The target was a DUF3291 domain-containing protein from Candidatus Marsarchaeota group 2, possibly a single domain of it. The site comprised a largely helical surface with neighbouring strands and loops, and mixed hydrophobic with charged side chains.

Target sequence: MVEKVVEVNGAARDEYFCVATFLPLRRWFDVIPFLLLTRRIERQLKRADGLLRYGLRTDFAKKSFWTISVWLNEGYMRGFVMGEPHSEAVRRFRSWSAPGAAFVEYRSKTGKMDWREAEALLKTPTFRYPRS

The binder was a nanobody (VHH) that began as: QVQLQESGGGLVQPGGSLRLSCAASGFTFNDYYLSWVRQAPGEGREWVSYIDIKDGKIYYARSVKGRFTIARDNVKNTLYLLMDSLKSDDTAVYYCARFKIPGYGAGLEQHWGQGTQVTVSS

Predicted starting complex, target first:
Amino acid sequence: MVEKVVEVNGAARDEYFCVATFLPLRRWFDVIPFLLLTRRIERQLKRADGLLRYGLRTDFAKKSFWTISVWLNEGYMRGFVMGEPHSEAVRRFRSWSAPGAAFVEYRSKTGKMDWREAEALLKTPTFRYPRS
Amino acid sequence: QVQLQESGGGLVQPGGSLRLSCAASGFTFNDYYLSWVRQAPGEGREWVSYIDIKDGKIYYARSVKGRFTIARDNVKNTLYLLMDSLKSDDTAVYYCARFKIPGYGAGLEQHWGQGTQVTVSS
């Protein structure tokens, strides 16, 4: 299990808008293009307005990936997801996903990276990605 | 057949106003999240405003908040963007978009109009 957290902006708030994702892949062949696309999305994230921090968690043995992103508010996250390459990444991910791929949107008073909280919240996700 | 058609763009001086319209057909208008997105020359697409279907809550990008107003007419199946106090930085092609899956799934069922050009110059 490999974890990475990137602080982008230290602004303090009373409440944060967060998104956690679980991204299992079906095939080993899909890992390389997934990681290349993830690198492009990281560049998009680092220039996104209103992003405070993001985290990546990887279990290569299970071809499984988790993300958490922490935003000043929902509006900034909406702007990010409508931009490229994230929008394209979502379309391509459909062909790579294993069952159980999902994301959850939630509010946090602390805005801290808590992978156990994210896993628990992902059990009742906002959206489950369709199977390929 | 899903159709989104933007209109109302044009040339306007700084400080001016425009009203954009997006006529929608081929889908149940109230079942989808609706947004305005813009693309300036040489730039990627930038989100402008969005209406949440669950509670009708309206969100604006920081760059347009207080100057732009999004509105929806469910009788005419039309989405509007009222733009006031226009600046040269608002020059872009404006697109109407619909989507059913909010957030990180938005790209899966997204439809776009062809866009309408807004040019703000003195």

Numbering is sequential along each chain and follows no antibody scheme. All structures, and every verdict on whether a swap helped, hurt or spared binding, were computed rather than measured. Each mutant was made from and compared with the template, the best design up to that point.

## Mutant 1: position 105

Swapping glycine 105 to serine in the binder's CDR3 left computed binding about level. Neither version could be placed reliably on the target, so there were no contacts to interpret. The starting design remained the template.

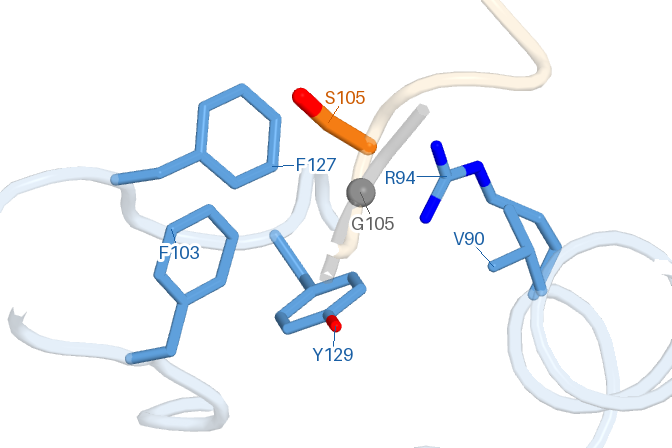
Glycine 105 to serine, with the old residue in gray, the new one in orange and target Val90, Phe103 and Phe127 among the residues in blue. The close-ups each come from a single predicted structure, whose polar contacts are dashed; the text goes by what most predictions agree on, which may be fewer bonds.

## Mutant 2: positions 50 and 110

With tyrosine 50 to serine in CDR2 and glutamine 110 to isoleucine in CDR3, the design ranked far better and became the template. A defined binding mode emerged, in which Ile110 rested against target Met82 and Ser87 while Ser50 made no lasting contact. A hydrophobic side chain plausibly suited the methionine, but neither swap was tested alone.

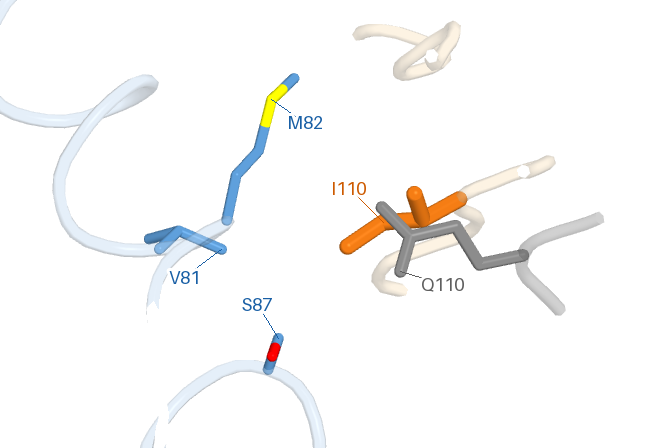
Glutamine 110 to isoleucine, with target Val81, Met82 and Ser87.

## Mutant 3: positions 102 and 105

Proline 102 to tyrosine and glycine 105 to serine, both in CDR3, together had a negative predicted effect. Pro102 had lain against target Thr126, and Gly105 had grazed target Phe127. Neither replacement found a stable partner, which may explain the decline.

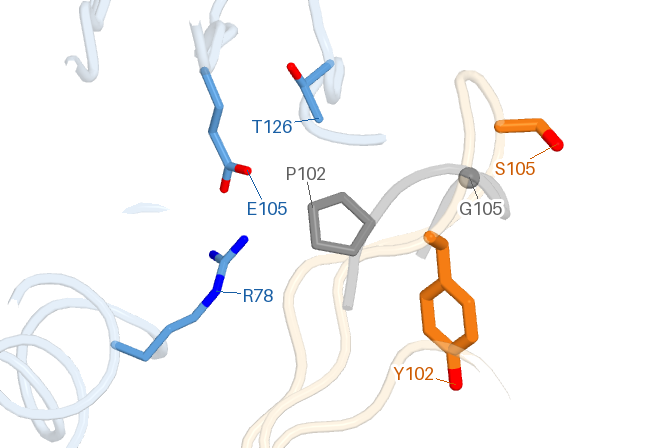
Proline 102 to tyrosine and glycine 105 to serine, with target Arg78, Glu105 and Thr126.

## Mutant 4: position 108

Computed binding went down on changing leucine 108 to glutamine in CDR3. The leucine had packed against Val90 on a target helix, whereas glutamine only brushed target Val81. A polar amide was probably a poor match for these valines.

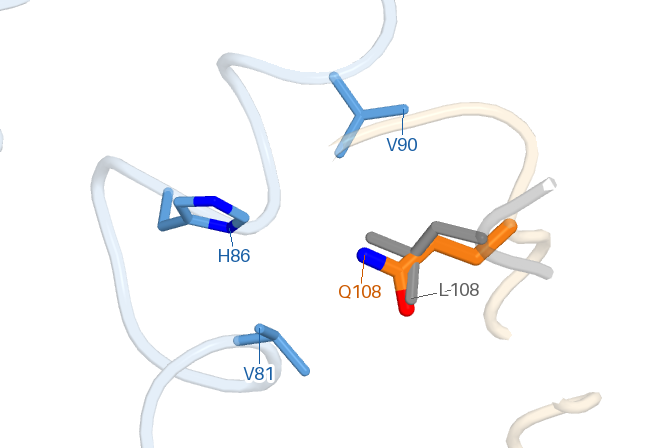
Leucine 108 to glutamine, with target Val81, His86 and Val90.

## Mutant 5: position 102

On its own, proline 102 to tyrosine ranked far worse. The contact with target Thr126 disappeared without a replacement, and binder Phe99 parted from target Val81. Proline restricts the backbone, so in this template it may have held CDR3 in a useful shape.

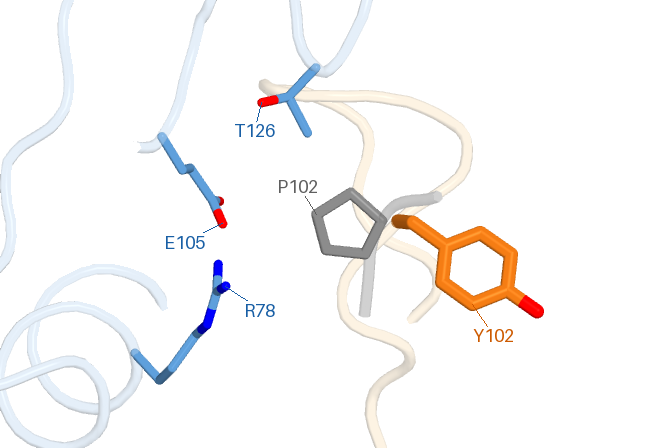
Proline 102 to tyrosine, with target Arg78, Glu105 and Thr126.

## Mutant 6: positions 59 and 108

The predicted effect of tyrosine 59 to histidine in CDR2, combined with leucine 108 to phenylalanine, was negative. His59 kept the packing against target Asn73 and Gly75 and added a hydrogen bond to Asn73. Phe108 met target Val81 and Phe103 in place of Val90. These contacts did not readily explain the decline, and either swap could have caused it.

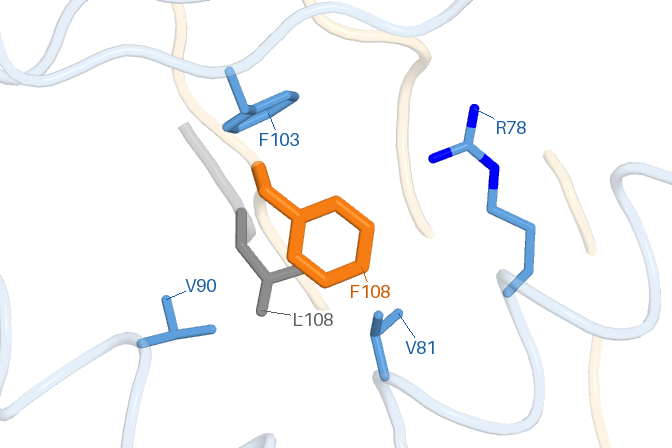
Leucine 108 to phenylalanine, with target Arg78, Val81, Val90 and Phe103.

## Mutant 7: position 105

Glycine 105 to serine, made alone on the mutant 2 template, ranked worse. Serine sat more fully against target Phe127 than glycine had, and binder Arg62 gained a contact with target Asp49. The added contacts left the poorer result unexplained.

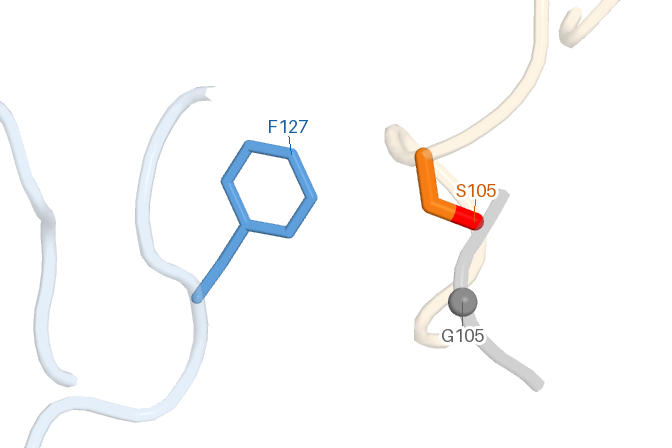
Glycine 105 to serine near target Phe127, with the old binder superimposed on the new pose.

## Mutant 8: positions 102 and 105

Pairing proline 102 to histidine with glycine 105 to tryptophan sent computed binding sharply down. His102 lost target Thr126 and only skimmed target Phe103. Trp105 reached much further than glycine, contacting target Leu23, His86, Ala89, Phe93 and Tyr129, with a backbone hydrogen bond to the last. Losing the proline or accommodating the bulky ring may have cost more than this packing returned.

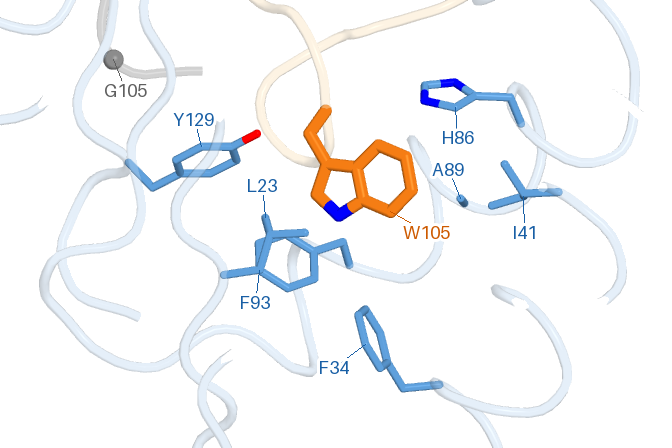
Glycine 105 to tryptophan among target Leu23, His86, Ala89, Phe93 and Tyr129, with the old binder superimposed on the new pose.

## Mutant 9: positions 50 and 53

Serine 50 to tyrosine and isoleucine 53 to proline, both in CDR2, ranked better and were carried forward. Unlike serine, the restored tyrosine lay across target Gly75, Arg78, Gly79 and Met82 and hydrogen-bonded to the Gly75 backbone. Glycines leave a helix surface open, which probably suited the flat ring. Position 53 had no stable contact before or after, although an indirect contribution from proline could not be excluded.

Elsewhere, binder Lys54 gained a salt bridge with target Glu74. Binder Val37 and Ile110 left target Met82, and binder Phe99 left target Val81.

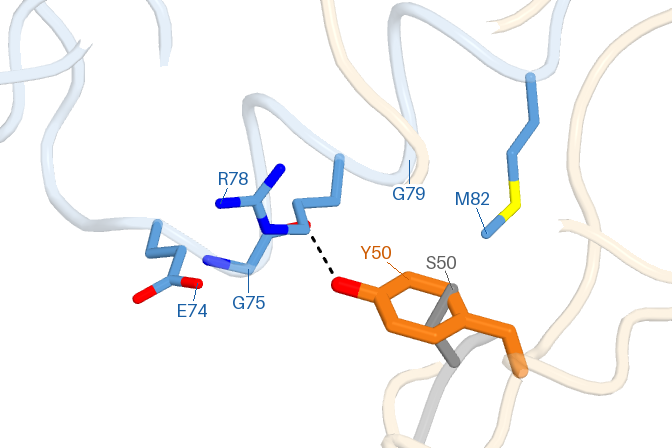
Serine 50 to tyrosine, with target Glu74, Gly75, Arg78, Gly79 and Met82.

## Mutant 10: position 105

On the new template, glycine 105 to serine had a strongly negative predicted effect. Glycine had lightly touched target Val90 and Phe103, while serine formed a hydrogen bond to target Tyr129. However, the binder's framework Arg45 lost its salt bridge with target Glu84, suggesting that the local gain came with a costly shift elsewhere.

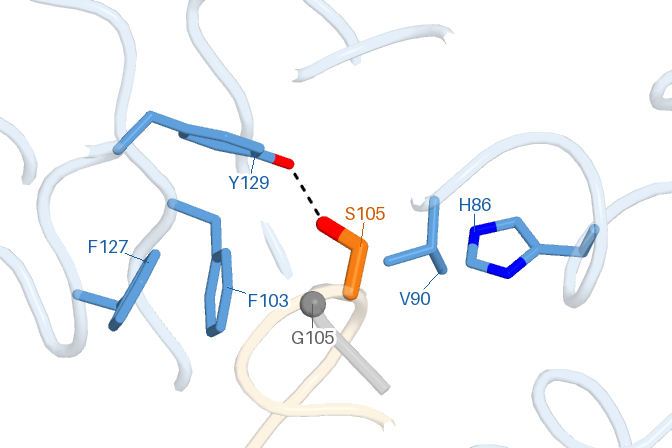
Glycine 105 to serine, with target His86, Val90, Phe103, Phe127 and Tyr129.

## Mutant 11: positions 50 and 105

The mutant carrying tyrosine 50 to isoleucine and glycine 105 to valine ranked far worse. Ile50 retained only target Arg78, losing the hydrogen bond and the wider helix coverage, and Val105 made no persistent contact. Binder Tyr59 gained target Asn73, but binder Arg45 lost its packing and backbone hydrogen bonds with target Glu84. Removing the ring was a plausible cause, though valine may have shared the blame.

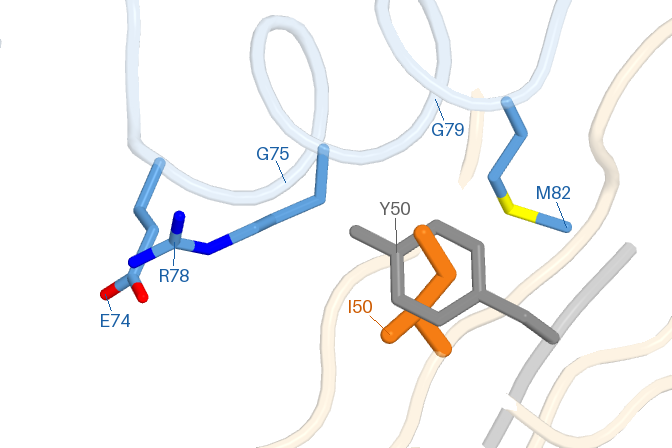
Tyrosine 50 to isoleucine, with target Gly75, Arg78, Gly79 and Met82.

## Mutant 12: position 102

When proline 102 to tyrosine was made on the mutant 9 template, computed binding went up, and the swap was kept. Here the proline had contacted target Arg78 and Met82, with a backbone hydrogen bond to Arg78. Tyrosine instead settled against Phe127 in a target loop. Binder Ile101 took up target Arg78, and binder Tyr104 moved from target Phe103 to Phe80. Unlike in mutant 5, the new ring found an aromatic partner, which may account for the opposite outcome.

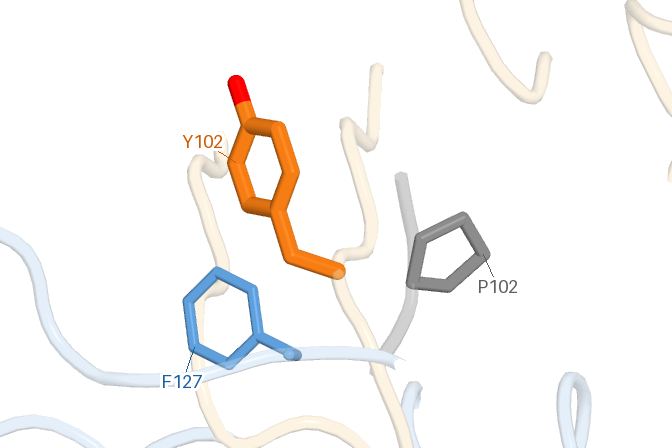
Proline 102 to tyrosine beside target Phe127, with the old binder superimposed on the new pose.

## Mutant 13: positions 35 and 103

Serine 35 to tryptophan in CDR1, with glycine 103 to asparagine in CDR3, ranked far worse. Ser35 had sat at the edge of target Met82, and Gly103 had made a backbone hydrogen bond to target Arg78. The mutant had no dependable placement. Crowding by tryptophan or loss of glycine's backbone freedom could have been responsible.

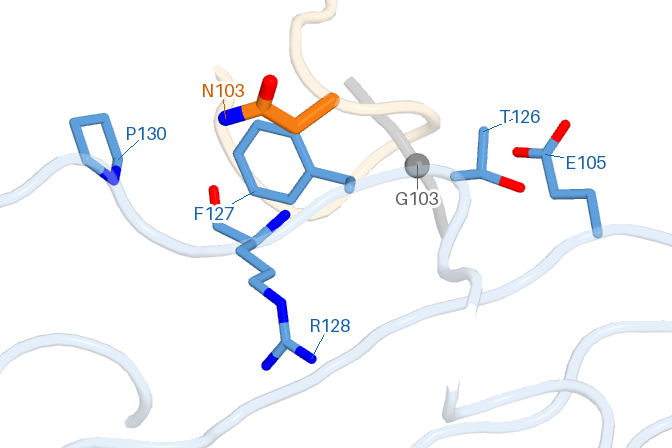
Glycine 103 to asparagine near target Thr126, Phe127 and Arg128, with the mutant superimposed on the earlier design's pose.

## Mutant 14: positions 99 and 108

Computed binding went down steeply with phenylalanine 99 to arginine and leucine 108 to phenylalanine, both in CDR3. In the template, Phe99 had covered target Met82, and Leu108 had fitted against target Val81, Ser87 and Val90. Afterwards the binding mode was uncertain. A charge beside the methionine, a rigid ring among the valines, or both may have disrupted this mostly nonpolar patch.

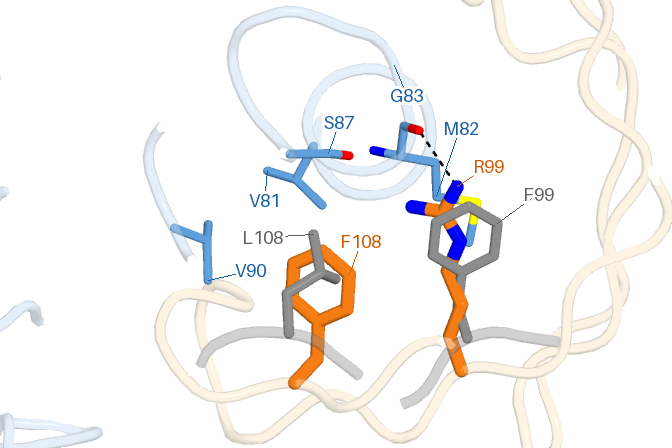
Phenylalanine 99 to arginine and leucine 108 to phenylalanine, with target Val81, Met82, Ser87 and Val90.

## Mutant 15: positions 54 and 107

Lysine 54 to asparagine in CDR2 and glycine 107 to phenylalanine in CDR3 left the ranking essentially unchanged, and the template stood. Lys54 no longer had a stable partner in this template, and asparagine found none. Gly107 had grazed target Val90 and Phe127, whereas Phe107 leaned on target Arg94. Any gain may have been offset by binder Ile101 leaving target Arg78.

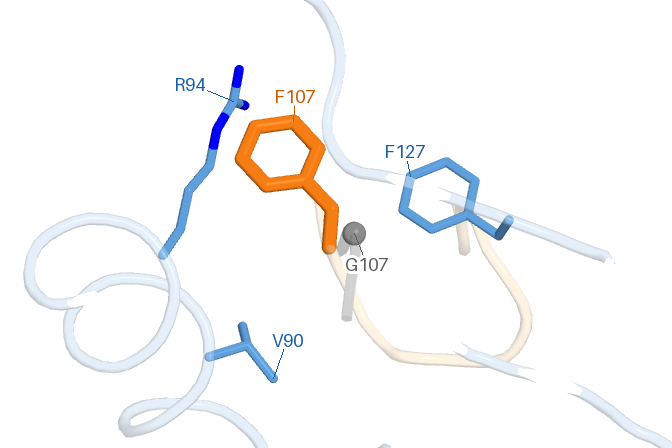
Glycine 107 to phenylalanine, with target Val90, Arg94 and Phe127.

## Mutant 16: position 107

The predicted effect of glycine 107 to glutamate was neutral, so it was not adopted. Glutamate replaced glycine's faint contacts with packing against target Arg94 and Phe127 and a salt bridge to Arg94. Meanwhile, binder Ile101 lost target Val81 and Met82, and binder Tyr104 exchanged target Val19 for Phe17 and Glu105. The charge pair may simply have balanced the lost hydrophobic packing.

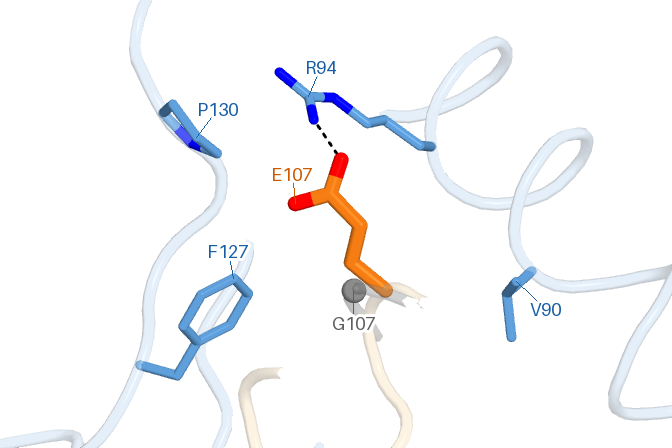
Glycine 107 to glutamate, with target Val90, Arg94, Phe127 and Pro130.

## Mutant 17: position 105

With Tyr102 in the template, glycine 105 to serine ranked better and was retained. Glycine had made light contact with target Val81, His86 and Val90. Serine was similarly loose but spanned target Thr21, His86, Val90, Phe93, Phe103 and Tyr129. Binder Tyr104 gained packing and a backbone hydrogen bond with target His86, and binder Ser35 closed on target Met82, although binder Ile101 lost target Val81. Since this swap had been neutral or harmful earlier, its benefit probably came from how this particular CDR3 settled around it.

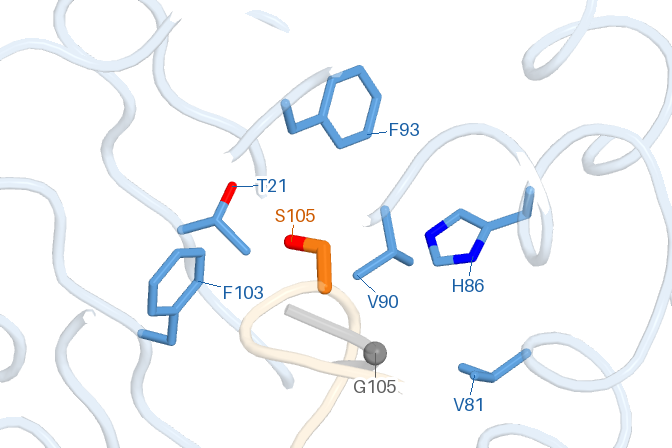
Glycine 105 to serine, with target Thr21, Val81, His86, Val90, Phe93 and Phe103.

## Mutant 18: position 108

Shortening leucine 108 to valine brought computed binding down. Valine kept target Val90 but no longer reached Val81 or Ser87, and binder Ser35 slipped from target Met82. Binder Ile101 regained target Val81, and binder Asp52 moved away from the like-charged target Glu74, but these changes apparently could not compensate for the lost reach.

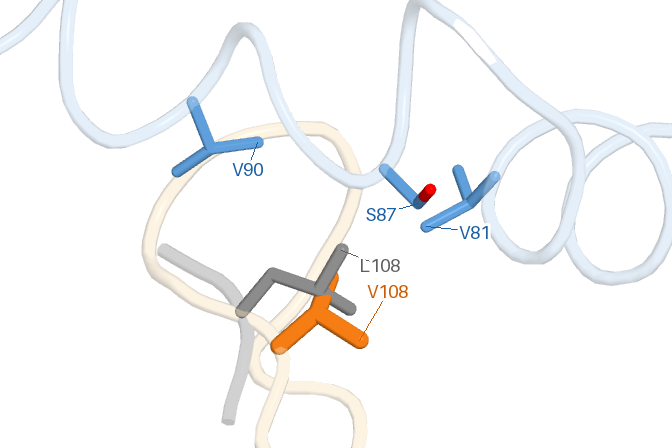
Leucine 108 to valine, with target Val81, Ser87 and Val90.

## The resulting design

Mutant 17 was the best design overall, ranking far better than the start and having a confidently predicted interface. Its net swaps were isoleucine 53 to proline, proline 102 to tyrosine, glycine 105 to serine and glutamine 110 to isoleucine.

Final sequence: QVQLQESGGGLVQPGGSLRLSCAASGFTFNDYYLSWVRQAPGEGREWVSYIDPKDGKIYYARSVKGRFTIARDNVKNTLYLLMDSLKSDDTAVYYCARFKIYGYSAGLEIHWGQGTQVTVSS

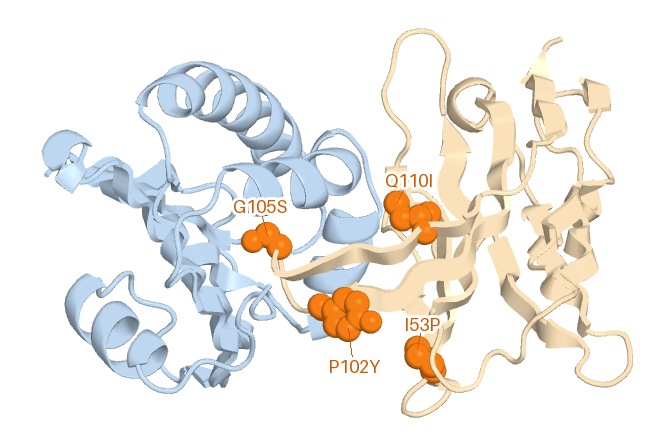
The final complex, with the target in pale blue, the binder in pale orange and side chains that differ from the start as orange spheres.

## What the target wants from a binder

The predictions favored aromatic and hydrophobic cover for the target helix around Arg78 and Met82, supplied by binder Tyr33, Trp47, Tyr50, Phe99 and Ile101, with a small serine at position 35. Tyr50 also hydrogen-bonded to the helix backbone, while binder Arg45 held target Glu84 through a salt bridge and backbone hydrogen bonds.

In CDR3, they favored leucine at 108, spanning target Val81, Ser87 and Val90. Polar or shorter replacements ranked worse, as did both double mutants containing phenylalanine there. Binder Tyr104 packed among target Val19, Met77, Phe80 and His86, and binder Ala106 met target Phe103 and Phe127. Tyrosine at 102 helped only once Tyr50 and Pro53 were present, and serine at 105 only after that, so neither preference should be assumed in another background.

The predictions argued against the combinations that put tryptophan at 35, arginine at 99, or valine or tryptophan at 105. They also gave little reason to pursue contacts for their own sake, since a new hydrogen bond or salt bridge often left computed binding flat or lower when established interactions gave way.